# Side-chain swaps in a minibinder against a Bacteroidota peptidylprolyl isomerase

The target is a peptidylprolyl isomerase from Bacteroidota.

Target sequence: MFKYFASAIFMVSVLLSAGCFKQDVCSPVSASVPNETELNSLQEFVAGIDTNAIYDSRGFYYRIIKPGTGNKPGICSDIYSNFECSDGEGFTYFQSSNNASYTTFDLSDQNYVWRYAYPMIGMGGEIIIYAPPSLRAGYDKLKATIHANGGIPADANVMYKLTMMRYN

Starting binder: MREKVEELKKAIQDLPASDELREFMKKNLVNYVRKKYESGKLDAAEAIVSFLKRYAELFSENPEFREALEKLIRERQ

Structure prediction before any mutation:
Amino acid sequence: MFKYFASAIFMVSVLLSAGCFKQDVCSPVSASVPNETELNSLQEFVAGIDTNAIYDSRGFYYRIIKPGTGNKPGICSDIYSNFECSDGEGFTYFQSSNNASYTTFDLSDQNYVWRYAYPMIGMGGEIIIYAPPSLRAGYDKLKATIHANGGIPADANVMYKLTMMRYN
Amino acid sequence: MREKVEELKKAIQDLPASDELREFMKKNLVNYVRKKYESGKLDAAEAIVSFLKRYAELFSENPEFREALEKLIRERQ
């Protein structure tokens, strides 16, 4: 009985100390909805590109090109994907490598709108996302493929084309 | 269209930029000009100038690279 209590107290102490480590535990994160200025700008952007896009109340537009099959990934999934980020008018800011079948990443490490988008499709799915600046901000580990001395303008709306090969 | 794109690809190779950026620019150029041409919005010459202006704006804080791009723009206008 003391053995179990001592182990439980030690485990609780370790877990409390490891509470600092639990900052690395994958958990759901959602952004604030973009303000009215961003949403109006986004609406104008999308209207010039894709009249079939659907507004999501989280503050982006989307169109599912291929729904894919089976279950959908969670925010803690590793994603296997090809992707493109552009101005929606043919200027590509970045894309996955043409020399690989896919790029792999932890979904929880990506920007907010990617964390919203991939869970909307199954394996083999394809989705277009139109995102305002605030939903593509935060972290973008894939920015390494962006220009060495430049980047996406801070106030730009963007179009993502995301193809998910699989996830786990 | 093809001739003008190939001429600019050669000019991009001489830009003061990393090899990675120059290769990405050449791929982006081909895709951009094709899309603008197929949409009927711009001819090839117009698309090329538009492409270069977009890069000059993206690199507005890099005066050497921006000046090199602006030179290419002036030569094609």

Every structure and ranking here is a computed prediction about the interface, and none has been checked by experiment.

Variant 1. We begin with L58M, in the binder's third helix, where leucine rests against target F91, Y93 and G151. The variant ranks level with the starting design, which remains our parent, the best design so far. Methionine keeps F91 and Y93, reaches target N149 and forms a backbone-to-backbone hydrogen bond with G151, while binder E20 meets target H147. These additions bring no evident advantage.

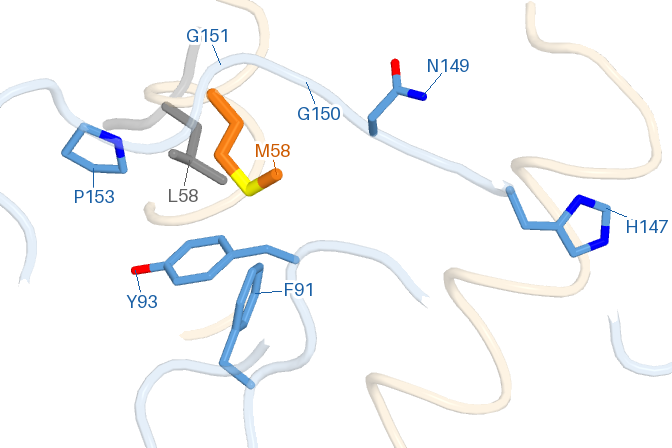
L58M beside target F91, Y93 and G151, with the old side chain gray, the new one orange and target residues blue. In every panel, a dashed line is a polar contact in that particular model; the discussion ignores those that don't recur across predictions.

Variant 2. Next door, F59T replaces a phenylalanine that leans on target N149. The ranking hardly moves, and the parent stays. Threonine only grazes N149, so the large ring probably contributes little here.

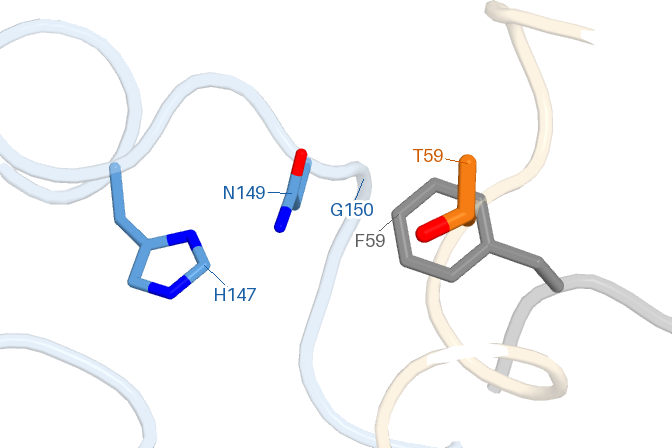
F59T near target H147, N149 and G150.

Variant 3. In helix 2, E20L changes a glutamate that just brushes target T145. This one ranks lower, and the binder cannot be placed reliably. So faint a contact does not explain the drop, though an exposed position may prefer a charged side chain to a greasy one.

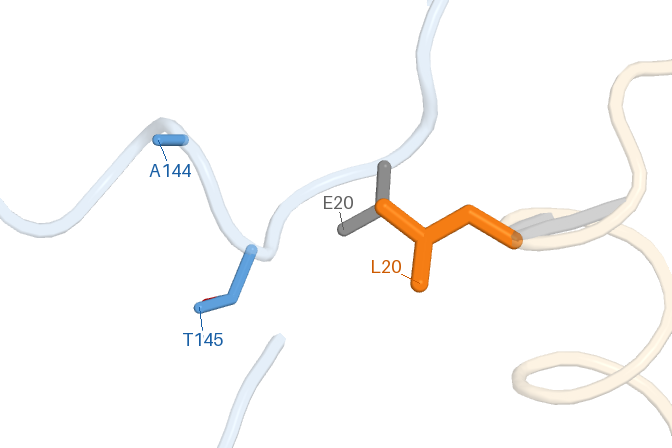
E20L laid onto the parent's pose, near target A144 and T145.

Variant 4. One turn along, F24Q exchanges a ring lying against target T92 for a polar amide. The result ranks below the parent. No dependable pose emerges, which suggests that the ring's broad nonpolar face helps seat helix 2.

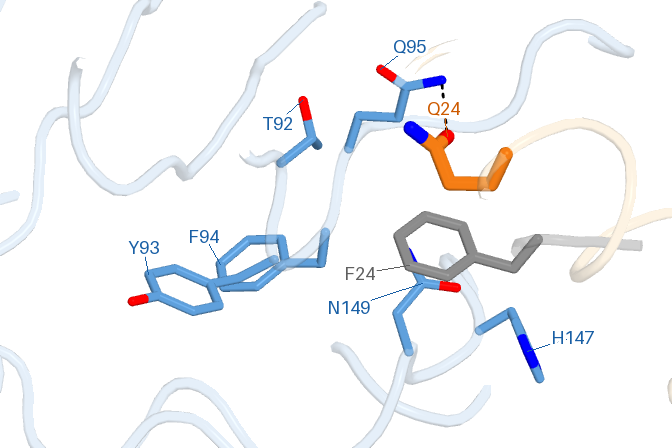
F24Q with target T92, Y93, F94 and Q95.

Variant 5. K35E/R74K alters a helix 2 lysine that lies against target E89, and a helix 4 arginine with no lasting target contact. The pair ties with the parent and is set aside. Binder E35 only skims target E89 and G90; binder K41 loses its salt bridge to E89, while binder K27 gains a hydrogen bond to target N98. Losses and gains may cancel.

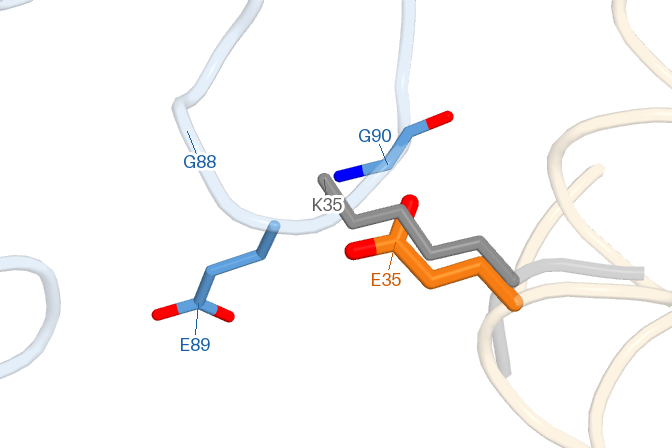
K35E beside target G88, E89 and G90.

Variant 6. L21Y puts tyrosine at a helix 2 position where leucine has no steady partner on the target. We see essentially the same ranking, and keep the parent. The ring meets target H147 and binder E20 hydrogen-bonds to target N99, but the salt bridge from binder K41 to target E89 goes, perhaps offsetting them.

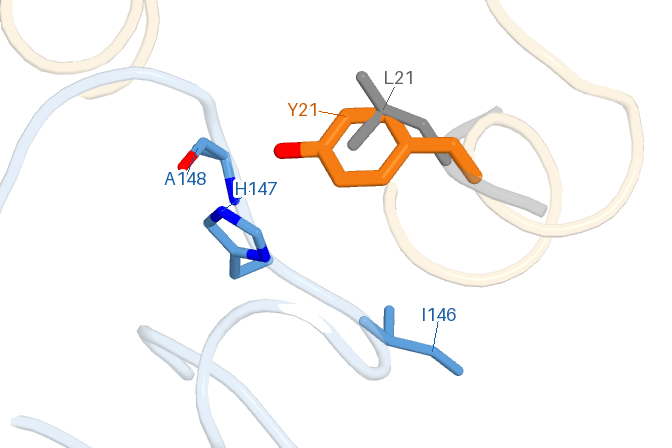
L21Y near target H147, with the old binder laid onto the new pose.

Variant 7. K35V/K36Q replaces two helix 2 lysines, the first resting on target E89 and the second salt-bridged to it. The variant ranks far higher and becomes the parent. Binder V35 fits against target E89 and G90, Q36 hydrogen-bonds to the backbone of E89, and binder N31 gains a hydrogen bond to the backbone of G90. A compact nonpolar group and a neutral amide may let the helix settle closer to this loop, where glycine leaves the backbone accessible. We cannot credit either swap alone.

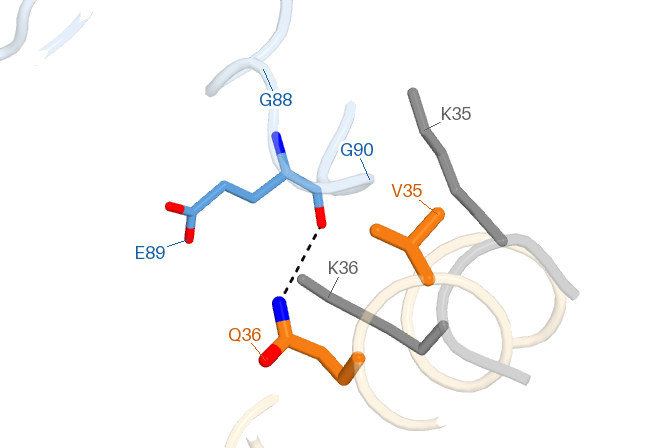
K35V/K36Q beside target G88, E89 and G90.

Variant 8. K27Q/Y55L changes a helix 2 lysine at the fringe of target Q95 and N98, and a helix 3 tyrosine against target F91. It ranks far lower, with no trustworthy placement of the binder. Losing aromatic packing on F91 is a plausible cause, but either swap could be responsible.

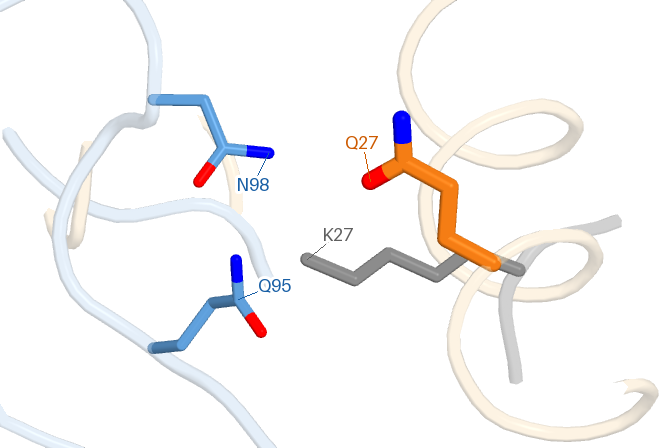
K27Q laid onto the parent's pose, near target Q95 and N98.

Variant 9. L58N puts a polar amide in place of a leucine that, in this parent, touches only target F91. The ranking holds steady, and leucine stays. Asparagine lies against target G151 instead, so leucine's contact with F91 seems dispensable.

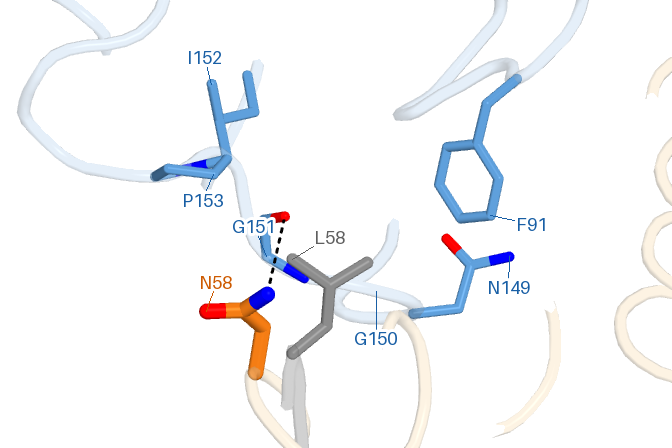
L58N with target F91, G150 and G151.

Variant 10. L58A trims that same leucine, next to target F91, to a methyl group. Variant and parent rank about equally, so the swap is not kept. Alanine touches target G150, and the position apparently tolerates a small side chain.

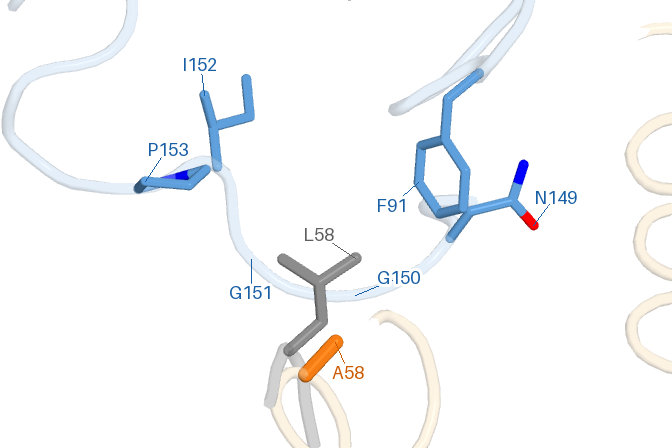
L58A with target F91, G150 and G151.

Variant 11. L58M returns, now alongside binder V35 and Q36, replacing the leucine on target F91. It ranks higher, and we carry it forward. Methionine spans target F91, Y93, G150 and G151, and its backbone hydrogen-bonds to that of G151. Its flexible chain may link the aromatic patch to the glycine-containing loop. Since the same swap is neutral in variant 1, the benefit seems to depend on the changes in helix 2.

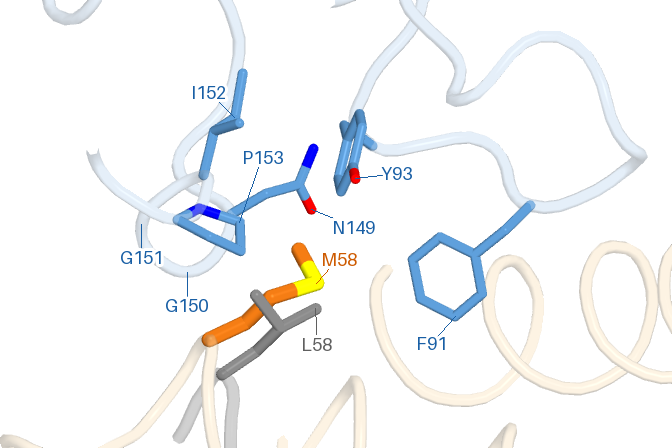
L58M among target F91, Y93, G150 and G151.

Variant 12. K41N/M58S changes the binder's loop lysine, salt-bridged to target E89, and the methionine spanning target F91 to G151. The ranking falls far below the parent's. Neither new residue holds a steady contact, and the binder shifts; its E20 leaves target H147, and its R54 loses the hydrogen bond to target Y93. Losing that salt bridge and shortening residue 58 are each tolerated in earlier variants, so releasing both together may be the trouble.

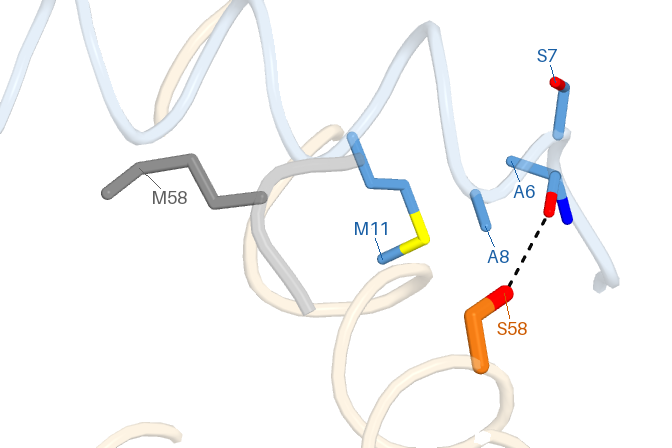
M58S with target A6, S7, A8 and M11, the old binder laid onto the new pose.

Variant 13. Y55F removes the hydroxyl from the tyrosine against target F91. There is little change in rank, and the parent stands. Phenylalanine scarcely reaches F91, and binder M58 and F59 lose contacts along target N149 to G151. Meanwhile binder E20 gains hydrogen bonds to target S97, N99 and the backbone of N98, which may compensate.

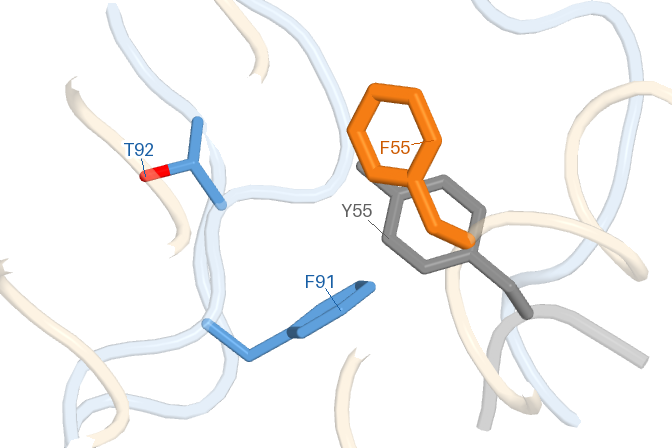
Y55F beside target F91 and T92.

Variant 14. N28L/M58L replaces a helix 2 asparagine that touches target T92 and hydrogen-bonds to its backbone, plus the methionine on target F91, Y93, G150 and G151. Together they rank far lower. In a shifted pose, binder L28 touches F91 and T92 without the hydrogen bond, and binder Y32 leaves target G90. Binder L58 keeps F91, Y93 and the backbone bond to G151. Undoing variant 11 presumably costs something, and the lost amide at 28 probably adds to it.

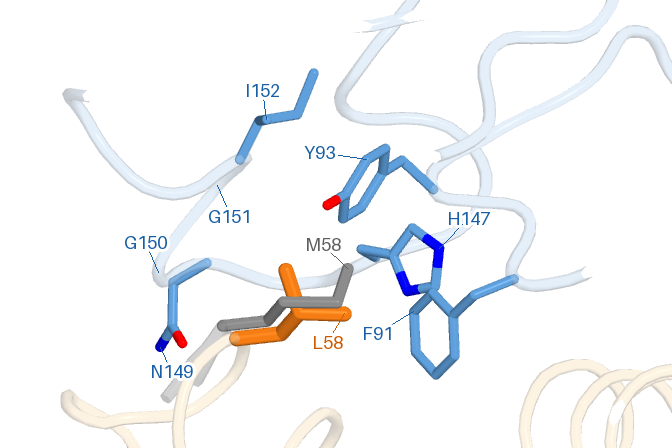
M58L among target F91, Y93, G150 and G151.

Variant 15. F51N/M58L pairs the same methionine swap with a change to a helix 3 phenylalanine; both old residues sit against target F91. This ranks far lower than the parent, and no convincing pose is found. A small polar group probably covers F91 poorly, although the effect of F51N is not isolated.

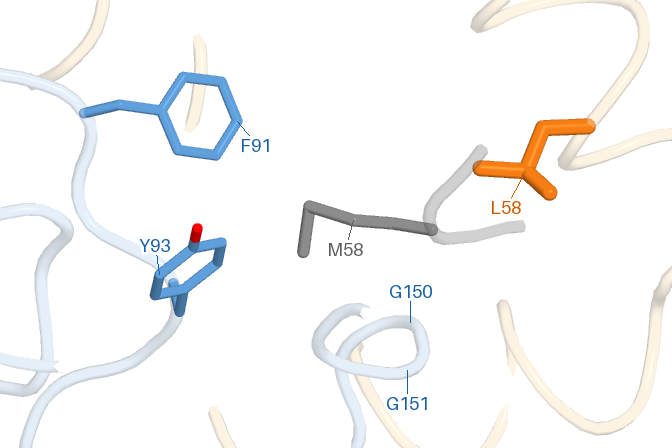
M58L laid onto the parent's pose, with target F91, Y93, G150 and G151.

Variant 16. N28Q adds one methylene to the asparagine bonded to the backbone of target T92. The variant ranks lower. Glutamine still touches and hydrogen-bonds to T92, but binder N31 loses its bond to target G90, binder V35 leaves target E89, and binder M58 stops resting on target G151. The longer side chain likely nudges its neighbors out of position.

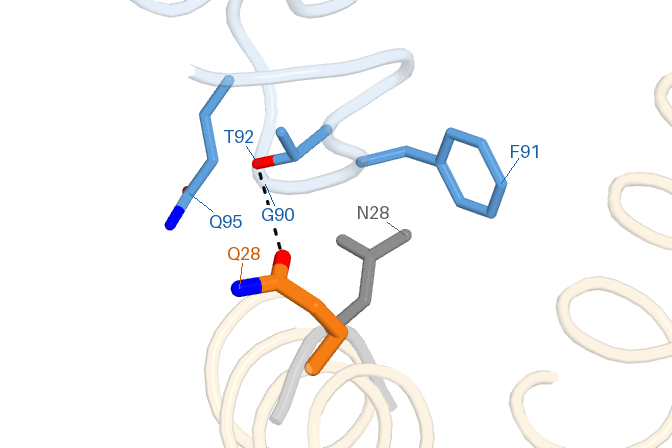
N28Q with target G90, F91, T92 and Q95.

The best design is variant 11, which carries K35V/K36Q/L58M. It ranks far higher than the start, and its interface is predicted with confidence.

Final binder: MREKVEELKKAIQDLPASDELREFMKKNLVNYVRVQYESGKLDAAEAIVSFLKRYAEMFSENPEFREALEKLIRERQ

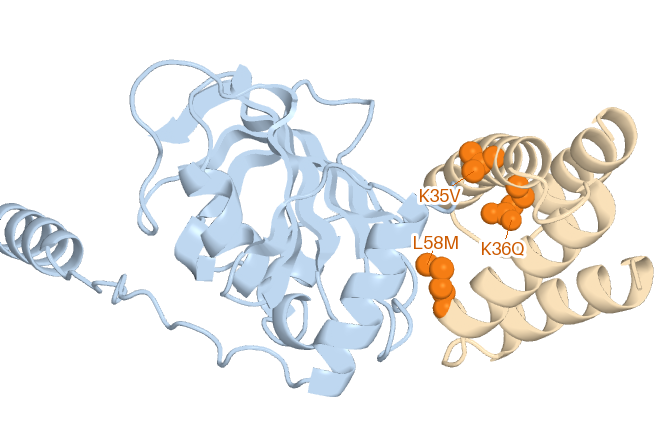
The final complex, with the target pale blue, the binder pale orange and the K35V/K36Q/L58M side chains as orange spheres.

So what does this target want? Along the target loop from E89 to T92, the predictions favor close packing and hydrogen bonds to the backbone. The binder supplies neutral amides at N28, N31 and Q36, a compact V35 and an aromatic F24. Length matters at 28, where asparagine outranks glutamine.

Around target F91, the favored design places binder aromatics Y32, F51 and Y55. With V35 and Q36 present, a flexible methionine at 58 is preferred, reaching on to target G150 and G151. Binder R54 and K41 add salt bridges to target D87 and E89, respectively, though neither is tested alone.

The predictions argue against leucine at binder position 20 and glutamine at 24 or 28. They also disfavor the paired swaps that remove a ring at 51 or 55, the amide at 28, or K41 together with M58. Binder positions 21 and 59 look more forgiving, but a new contact alone is no promise of stronger predicted binding.